Student: The target is lactoylglutathione lyase from the pseudomallei group: MRLLHTMLRVGDLDRSIKFYTELLGMKLLRRQDYPDGKFTLAFVGYGDERDHTVIELTHNWDTKSYELGTGFGHLALEVEDAYKACEQIKAQGGKVTREAGPMKHGTTVIAFVEDPDGYKIEFIQRNAH

The starting antibody Fv, with each chain numbered sequentially, is: VH: QVQLVQSGAEVKKPGASVKVSCKASGYTFLESKINWVRQAPGQGLEWMGDIIIELGNTQYDKKFQGRVTMTRDTSISTAYMELSRLRSDDTAVYYCARDEFSRRTAEGRDVWGQGTTVTVSS VL: DIQMTQSPSFLSASVGDRVTITCRASQGIYNLLAWYQQKPEKAPKRLIYAADELQSGVPSRFSGSGSGTEFTLTISSLQPEDFATYYCQQYYKAPWTFGQGTKLEIK

Structure prediction before any mutation:
């Protein structure tokens, strides 16, 4: 088995595509309208879906926002420099909910940001040096 | 070997209908999307519509809405395109082409049928 | 509908030349653009997908670039077998429209 994707419902598909592609450096892999069901799917990721886990962005045409509840935690992305990634998010008007820095009882640098719909994303800095 | 094999050439009169078949082999037909594309003599490519094989969902270019029906029979791995109320400007080569969007990869294998010539003349 | 406009419609070039064909979308399509080659009396063959990704088995002299509304197909050193008509196609939003084509003749 392998994990193909995780799905996020979004209120504005173009806004979310821009966030994941322009801010997080993903590629838009495919996009498909489903008029009978009044929804659109977009898939974003860092590589070919054949061997990379990707994100499915689902936009129901009649829904502009969602209540996320208390059960969702976050997605995690490995980043080269968590400090620079957070600076880029802020520079583009994004929300940093935990500034980049080492974990309380460790040396791993992490940060938390939110996507445009409030989905939490953890940045975990790659230990390159 | 992955193939799409189309039915043979057809000559029709204006007002008639034509139904072109596209038989798939060498891959999982159920997990595919089939596009229908036509090309009039000396002209460019024109997308007509598609069908998601597993679900049977169709999309048509508005130019053909009301005249075209795309179907499939999963028991014999065959897709069909039927065009009704034929006119002389429907004379073209009609292609079926596999799209692997339903297989979660955009890099999938590009496979086209050999084409079916439909001639509409009085 | 998204209109796809190719230029030039016709191009004549010599073996070894660098050839560039452009395609413009009437609205943004990100990178969801493919390039096809069609030889006389044959079905089209996809060369490039996702604007710049080379289809498996396609010679490396073919390359694609662009995003948003402006795209290019480049043949870095034209070969005799590259005589064909070239089409772009967007796959961002249905209908999956093609450009009108560019016929490439080799001198």
């Amino acid at each position: 088995m392998r994990l193909l994707h995780t799905m996020l419902r979004v209120g504005d598909l173009d806004r979310s595509i821009k966030f994941y592609t322009e801010l997080l450096g993903m590629k838009l892999l495919r996009r498909q309208d489903y008029p009978d069901g009044k929804f659109t799917l977009a898939f974003v990721g860092y590589g070919d879906e054949r061997d990379h886990t990707v994100i499915e962005l689902t936009h129901n045409w009649d829904t502009k926002s969602y209540e996320l509840g208390t059960g969702f935690g976050h997605l995690a992305l490995e980043v080269e420099d968590a400090y620079k990634a957070c600076e880029q998010i802020k520079a583009q008007g994004g929300k940093v909910t935990r500034e980049a820095g080492p974990m309380k009882h460790g040396t791993t640098v992490i940060a938390f940001v939110e996507d445009p719909d409030g989905y939490k994303i953890e940045f975990i800095q790659r230990n390159a040096h | 070997q992955v193939q799409l094999v189309q039915s043979g050439a057809e000559v029709k009169k204006p007002g008639a209908s034509v139904k072109v078949s596209c038989k798939a082999s060498g891959y999982t037909f159920l997990e595919s999307k089939i596009n229908w594309v036509r090309q009039a003599p000396g002209q460019g490519l024109e997308w007509m519509g598609d069908i998601i094989i597993e679900l049977g969902n169709t999309q048509y270019d508005k130019k053909f809405q009301g005249r075209v029906t795309m179907t499939r029979d999963t028991s014999i791995s065959t897709a069909y395109m039927e065009l009704s109320r034929l006119r002389s400007d429907d004379t073209a080569v009609y292609y079926c082409a596999r799209d692997e969007f339903s297989r979660r990869t955009a890099e999938g294998r590009d496979v086209w049928g050999q084409g079916t010539t439909v001639t509409v003349s009085s | 509908d998204i209109q796809m406009t190719q230029s030039p419609s016709f191009l004549s070039a010599s073996v070894g030349d660098r050839v560039t064909i452009t395609c413009r979308a009437s609205q943004g399509i990100y990178n969801l653009l493919a390039w096809y080659q069609q030889k006389p009396e044959k079905a089209p063959k996809r060369l490039i997908y996702a604007a710049d990704e080379l289809q498996s088995g396609v010679p490396s002299r073919f390359s694609g670039s662009g995003s948003g509304t402006e795209f290019t197909l480049t043949i870095s050193s034209l070969q005799p077998e590259d005589f064909a008509t070239y089409y772009c196609q967007q796959y961002y939003k249905a209908p999956w429209t093609f450009g009108q084509g560019t016929k490439l003749e080799i001198k």

Tutor: All structures and binding effects here are evaluated computationally, so they are predictions rather than measurements.

Student: Does VL tyrosine 92 to leucine compromise binding relative to the start?

Tutor: Yes, it is predicted to compromise it severely. VL Tyr92 rests against the target's Leu28 and Arg31, both in a strand, and makes a backbone hydrogen bond with that arginine. The mutant has no reliable bound structure, so its contacts are unknown. Leucine keeps the hydrophobic character, which suggests that the broad, flat ring or its hydroxyl matters. The start remains the working design.

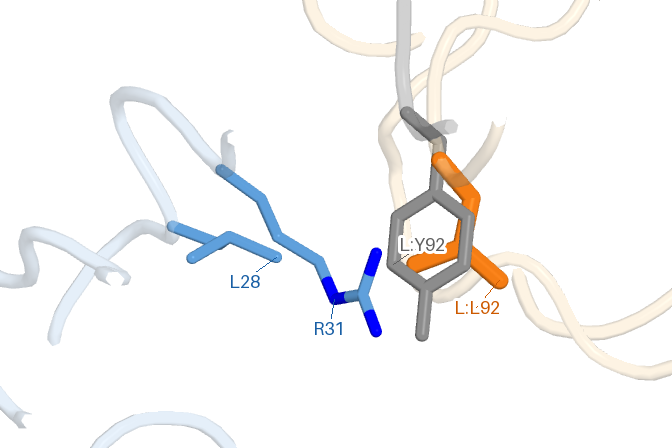
VL tyrosine 92 to leucine, with the old side chain in gray, the new one in orange, and target Leu28 and Arg31 in blue. These views use one predicted model apiece and draw its polar contacts as dashes; some don't hold up in repeat predictions, and the text doesn't count them.

Student: Is the VH lysine 33 to glutamine mutant worth synthesizing if I want tighter binding?

Tutor: No, it is predicted to bind worse. VH Lys33 hydrogen-bonds to the target's Gln32, and with glutamine there the antibody cannot be placed with confidence. Glutamine can also donate hydrogen bonds, but it is shorter and uncharged, so it may reach that partner less well. The lysine stays.

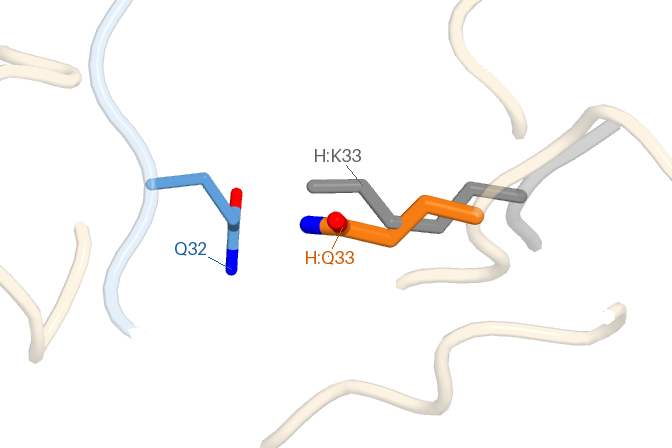
VH lysine 33 to glutamine, beside target Gln32.

Student: Is binding diminished with VL tyrosine 30 to valine?

Tutor: Yes, the modelled binding is diminished. VL Tyr30 hydrogen-bonds to the target's Asp14 and lies against its Ile17 and Leu28, spanning a helix and a strand. How the mutant sits is uncertain, but a small, branched valine is probably too short to cover that span, and it has no hydroxyl.

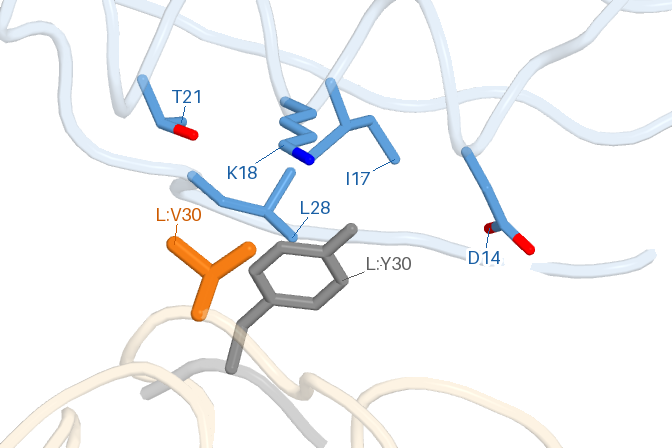
VL tyrosine 30 to valine, with target Asp14, Ile17, Lys18, Thr21 and Leu28.

Student: What is the expected outcome of VL leucine 32 to isoleucine?

Tutor: Binding is expected to be greatly impaired relative to the working design. VL Leu32 nestles against the target's Leu28 and Arg30, while the mutant yields no dependable arrangement. The two side chains are isomers, so the likely issue is shape: isoleucine branches right beside the backbone, which may spoil the fit or disturb the loop.

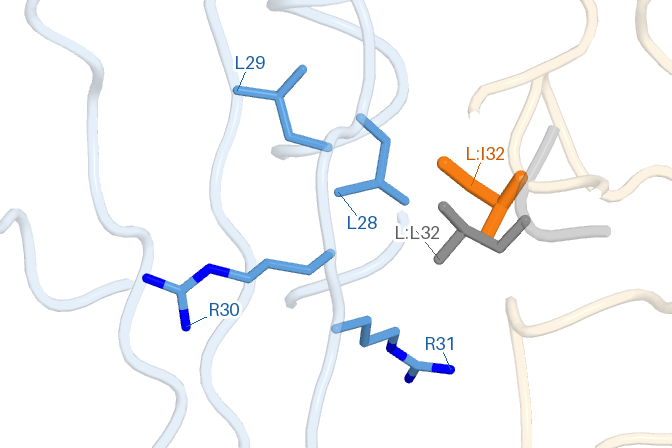
VL leucine 32 to isoleucine, alongside target Leu28 through Arg31.

Student: Does VL tyrosine 30 to arginine bring about stronger binding?

Tutor: No, predicted binding weakens sharply, more than with valine. No trustworthy contacts emerge to compare with tyrosine's hold on target Asp14, Ile17 and Leu28. One might hope for a salt bridge to that aspartate, but a flexible, charged side chain is plausibly a poor cover for the two hydrophobic residues, and the target's Lys18 is nearby with the same charge.

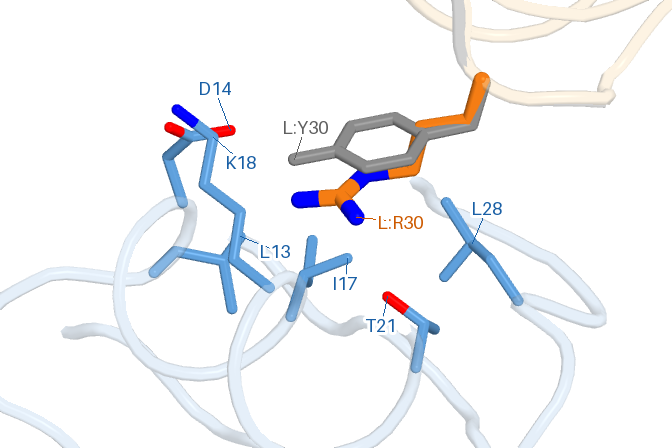
VL tyrosine 30 to arginine, with the mutant laid onto the working design's pose near target Asp14, Ile17, Lys18 and Leu28.

Student: What would you expect VL tyrosine 30 to phenylalanine, together with VL tyrosine 92 to asparagine, to do to binding?

Tutor: I would expect them to weaken it. Phenylalanine keeps a ring for target Ile17 and Leu28 but lacks the hydroxyl for bonding to Asp14. Asparagine gives up the ring that covers target Leu28 and Arg31. The mutant's placement is unresolved, and the blame cannot be divided between the edits. Nor do the contacts explain why this pair costs less than leucine at VL 92 alone.

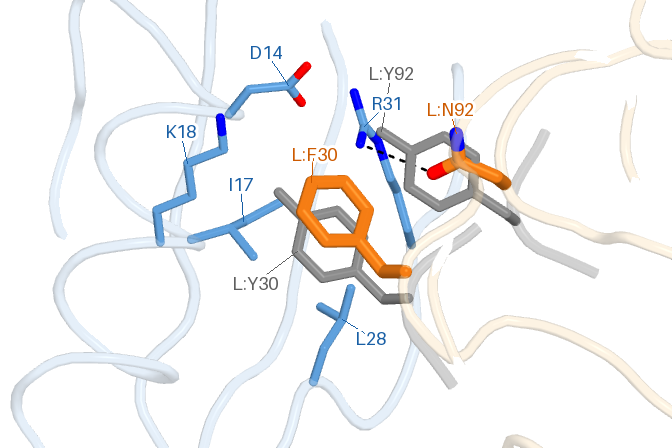
VL tyrosine 30 to phenylalanine and tyrosine 92 to asparagine, with target Asp14, Ile17, Lys18, Leu28 and Arg31.

Student: Does VL asparagine 31 to isoleucine compromise binding?

Tutor: Yes, by prediction it does. VL Asn31 only brushes the target's Lys27 and Leu28, and the mutant has no convincing bound model, so contacts say little here. Perhaps a polar residue suits the spot beside that lysine, or the loop tolerates branching poorly. The working design is still the start.

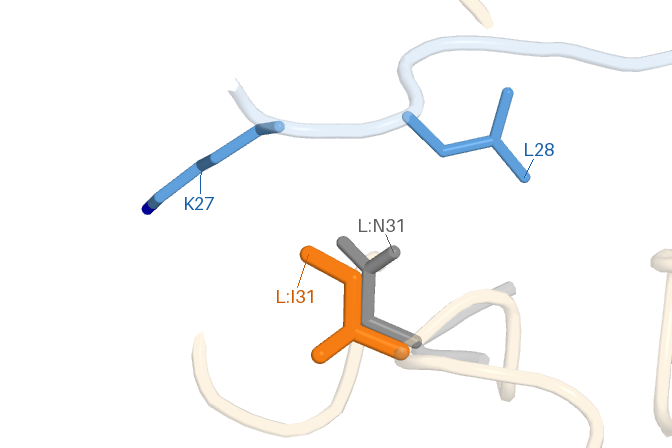
VL asparagine 31 to isoleucine, near target Lys27 and Leu28.

Student: Is VH asparagine 57 to methionine worth making for tighter binding?

Tutor: Yes, likely so, as computed binding improves. VH Asn57 has no consistent contact with the target, whereas methionine settles against the target's Tyr34. Its long, flexible, sulfur-containing side chain suits an aromatic ring, so the gain probably comes from newly buried nonpolar surface. This mutant becomes the working design.

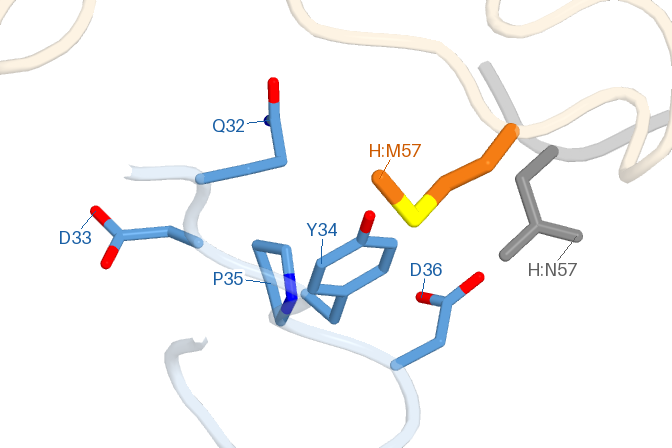
VH asparagine 57 to methionine, with target Gln32 through Asp36, including Tyr34.

Student: Is binding diminished when VH leucine 55 to isoleucine is combined with VL tyrosine 30 to glutamine?

Tutor: Yes, it is predicted to be diminished. VH Leu55 only grazes target Tyr34, while isoleucine makes fuller contact, and VH Phe101 now meets target Gln32. However, VL Tyr30 in the working design covers target Ile17, Lys18 and Leu28, and glutamine loses the contact with Lys18. A cost from removing the ring would fit the valine and arginine mutants, though neither edit is isolated here. Neither is kept.

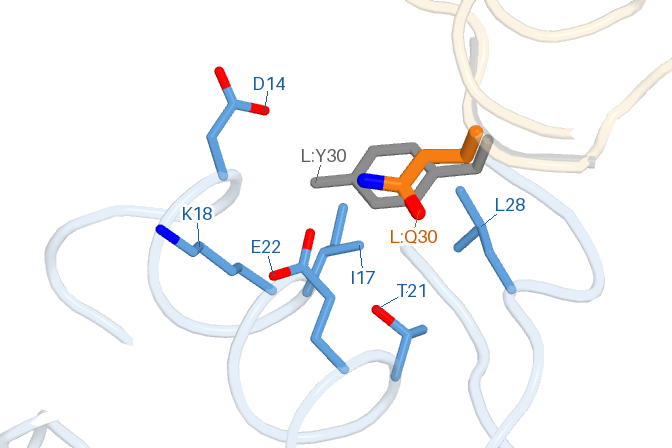
VL tyrosine 30 to glutamine, with target residues including Ile17, Lys18 and Leu28.

Student: Give me the expected outcome of VL tryptophan 96 to tyrosine.

Tutor: Binding is expected to improve on the working design. Both side chains sit at the fringe of target Arg31 and Gln32, so the local contacts do not explain it. Elsewhere, VL Tyr30 gains a hydrogen bond to the backbone of target Asp14, so the smaller ring may let the antibody settle differently. VL Tyr96 joins VH Met57 in the working design.

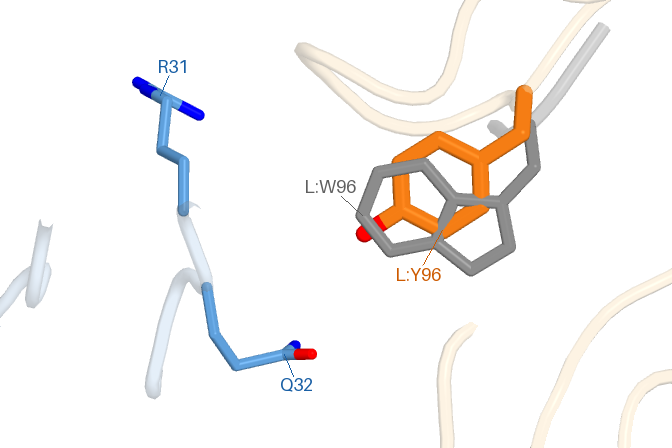
VL tryptophan 96 to tyrosine, near target Arg31 and Gln32.

Student: Does VH arginine 104 to histidine give stronger binding?

Tutor: No, its modelled binding is about that of the working design. Arginine and histidine both lean on Leu4, in a loop of the target. A leucine offers nothing to a charge, so either side chain presumably supplies enough surface. The arginine is retained.

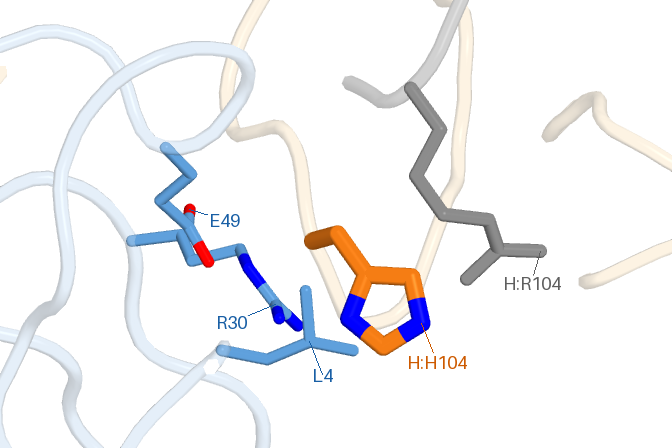
VH arginine 104 to histidine, with the earlier binder laid onto the new pose beside target Leu4, Arg30 and Glu49.

Student: What, if anything, should VL aspartate 52 to glutamate do to binding strength?

Tutor: Probably nothing, according to the prediction. Each acid forms a salt bridge with the target's Lys27, whose flexible side chain can apparently accommodate the extra methylene. The working design keeps aspartate.

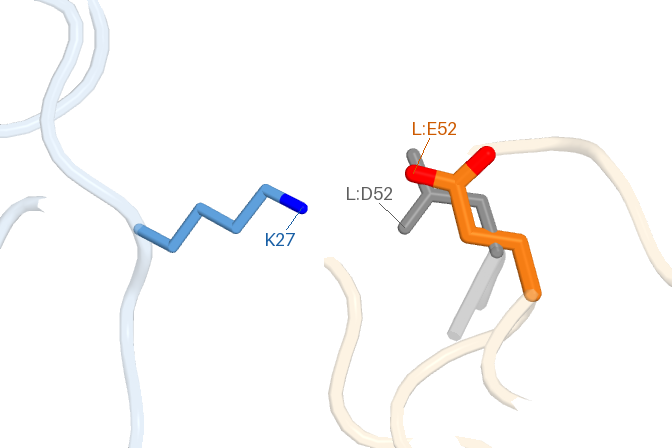
VL aspartate 52 to glutamate, beside target Lys27.

Student: Does VH methionine 57 to aspartate compromise binding?

Tutor: Yes, predicted binding suffers. In the working design, VH Met57 lies across target Tyr34 and Pro35. Aspartate loses that packing and brings a negative charge close to target Asp36. Both probably contribute, and as with asparagine, a short polar side chain seems a poorer match for this patch. Methionine stays.

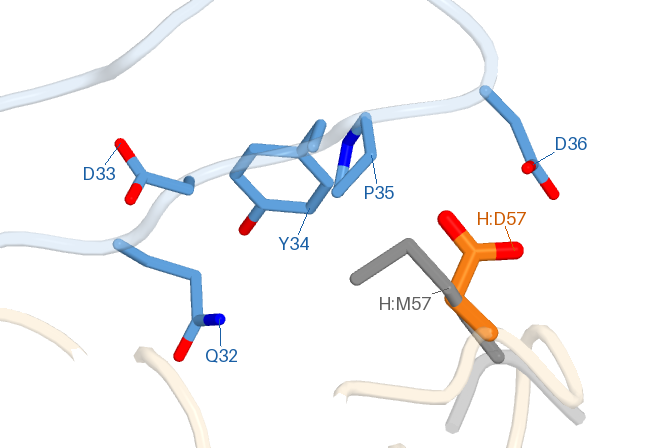
VH methionine 57 to aspartate, with target residues including Tyr34, Pro35 and Asp36.

Student: Is a mutant with VH arginine 109 to methionine and VL asparagine 31 to glutamate worth synthesizing for tighter binding?

Tutor: Yes, it is predicted to bind better, and both edits enter the working design. VH Arg109 skims target Arg50, while methionine makes no lasting contact. VL Asn31, which by now hydrogen-bonds to the backbone of target Leu28, gives way to a glutamate only lightly touching Lys27 and Leu28.

Other contacts shift too. VH Thr105 gains packing with target Leu29, and VH Arg104 with target Arg50, despite their like charges. VH Arg103 leaves target Glu49, and VL Tyr30 loses its bond to target Asp14 and its contact with Lys18. Removing a positive charge near the target's Arg50 and adding a negative one near its Lys27 may improve the electrostatic match, but the contacts give no clear cause, and neither edit can be credited alone.

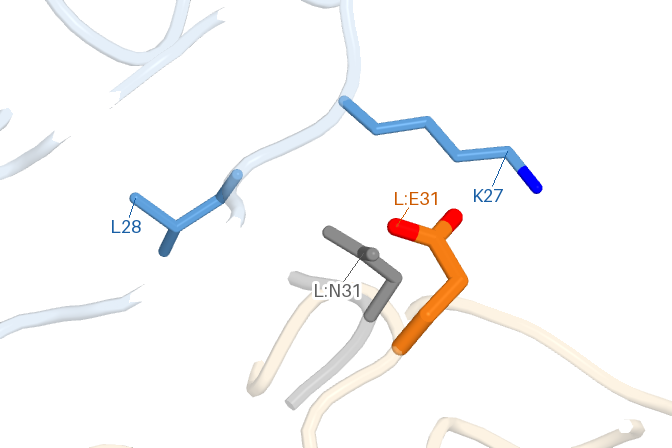
VL asparagine 31 to glutamate, near target Lys27 and Leu28.

Student: Which design comes out best overall?

Tutor: The one carrying VH Met57 and Met109 with VL Glu31 and Tyr96. It is predicted to bind far better than the start, and its interface is modelled with confidence. Its sequence is: VH: QVQLVQSGAEVKKPGASVKVSCKASGYTFLESKINWVRQAPGQGLEWMGDIIIELGMTQYDKKFQGRVTMTRDTSISTAYMELSRLRSDDTAVYYCARDEFSRRTAEGMDVWGQGTTVTVSS VL: DIQMTQSPSFLSASVGDRVTITCRASQGIYELLAWYQQKPEKAPKRLIYAADELQSGVPSRFSGSGSGTEFTLTISSLQPEDFATYYCQQYYKAPYTFGQGTKLEIK

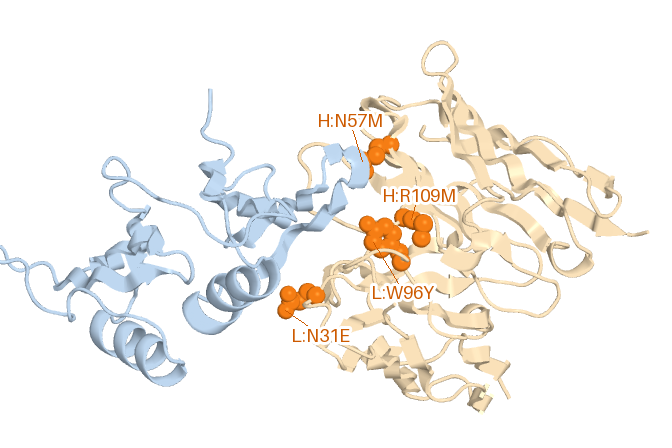
The whole final complex, with the target in pale blue, the binder in pale orange, and side chains that differ from the start as orange spheres.

Student: So what does this target want from a binder?

Tutor: The predictions favor well-shaped nonpolar cover around the target's Leu28, supplied by VL Tyr30, Leu32 and Tyr92. In the final design, VL Tyr30 also reaches target Ile17 and Thr21, while VL Tyr92 lies against target Arg31 and hydrogen-bonds to Asp14. A second patch, target Tyr34 and Pro35, favors a long hydrophobic side chain at VH 57, with VH Leu55 sharing the tyrosine.

Among polar contacts, they favor lysine at VH 33 for target Gln32, and either acid serves at VL 52. The VH loop from Arg103 to Glu107 adds backbone hydrogen bonds along target Leu29 and Arg30, and its glutamate forms a salt bridge with target Arg50. At the edges, tyrosine is preferred to tryptophan at VL 96, and VL Glu31 and VH Met109 are favored as a pair.

They argue against giving up the tyrosines at VL 30 and 92, putting isoleucine at VL 31 or 32, or placing an acid at VH 57 beside the target's Asp36.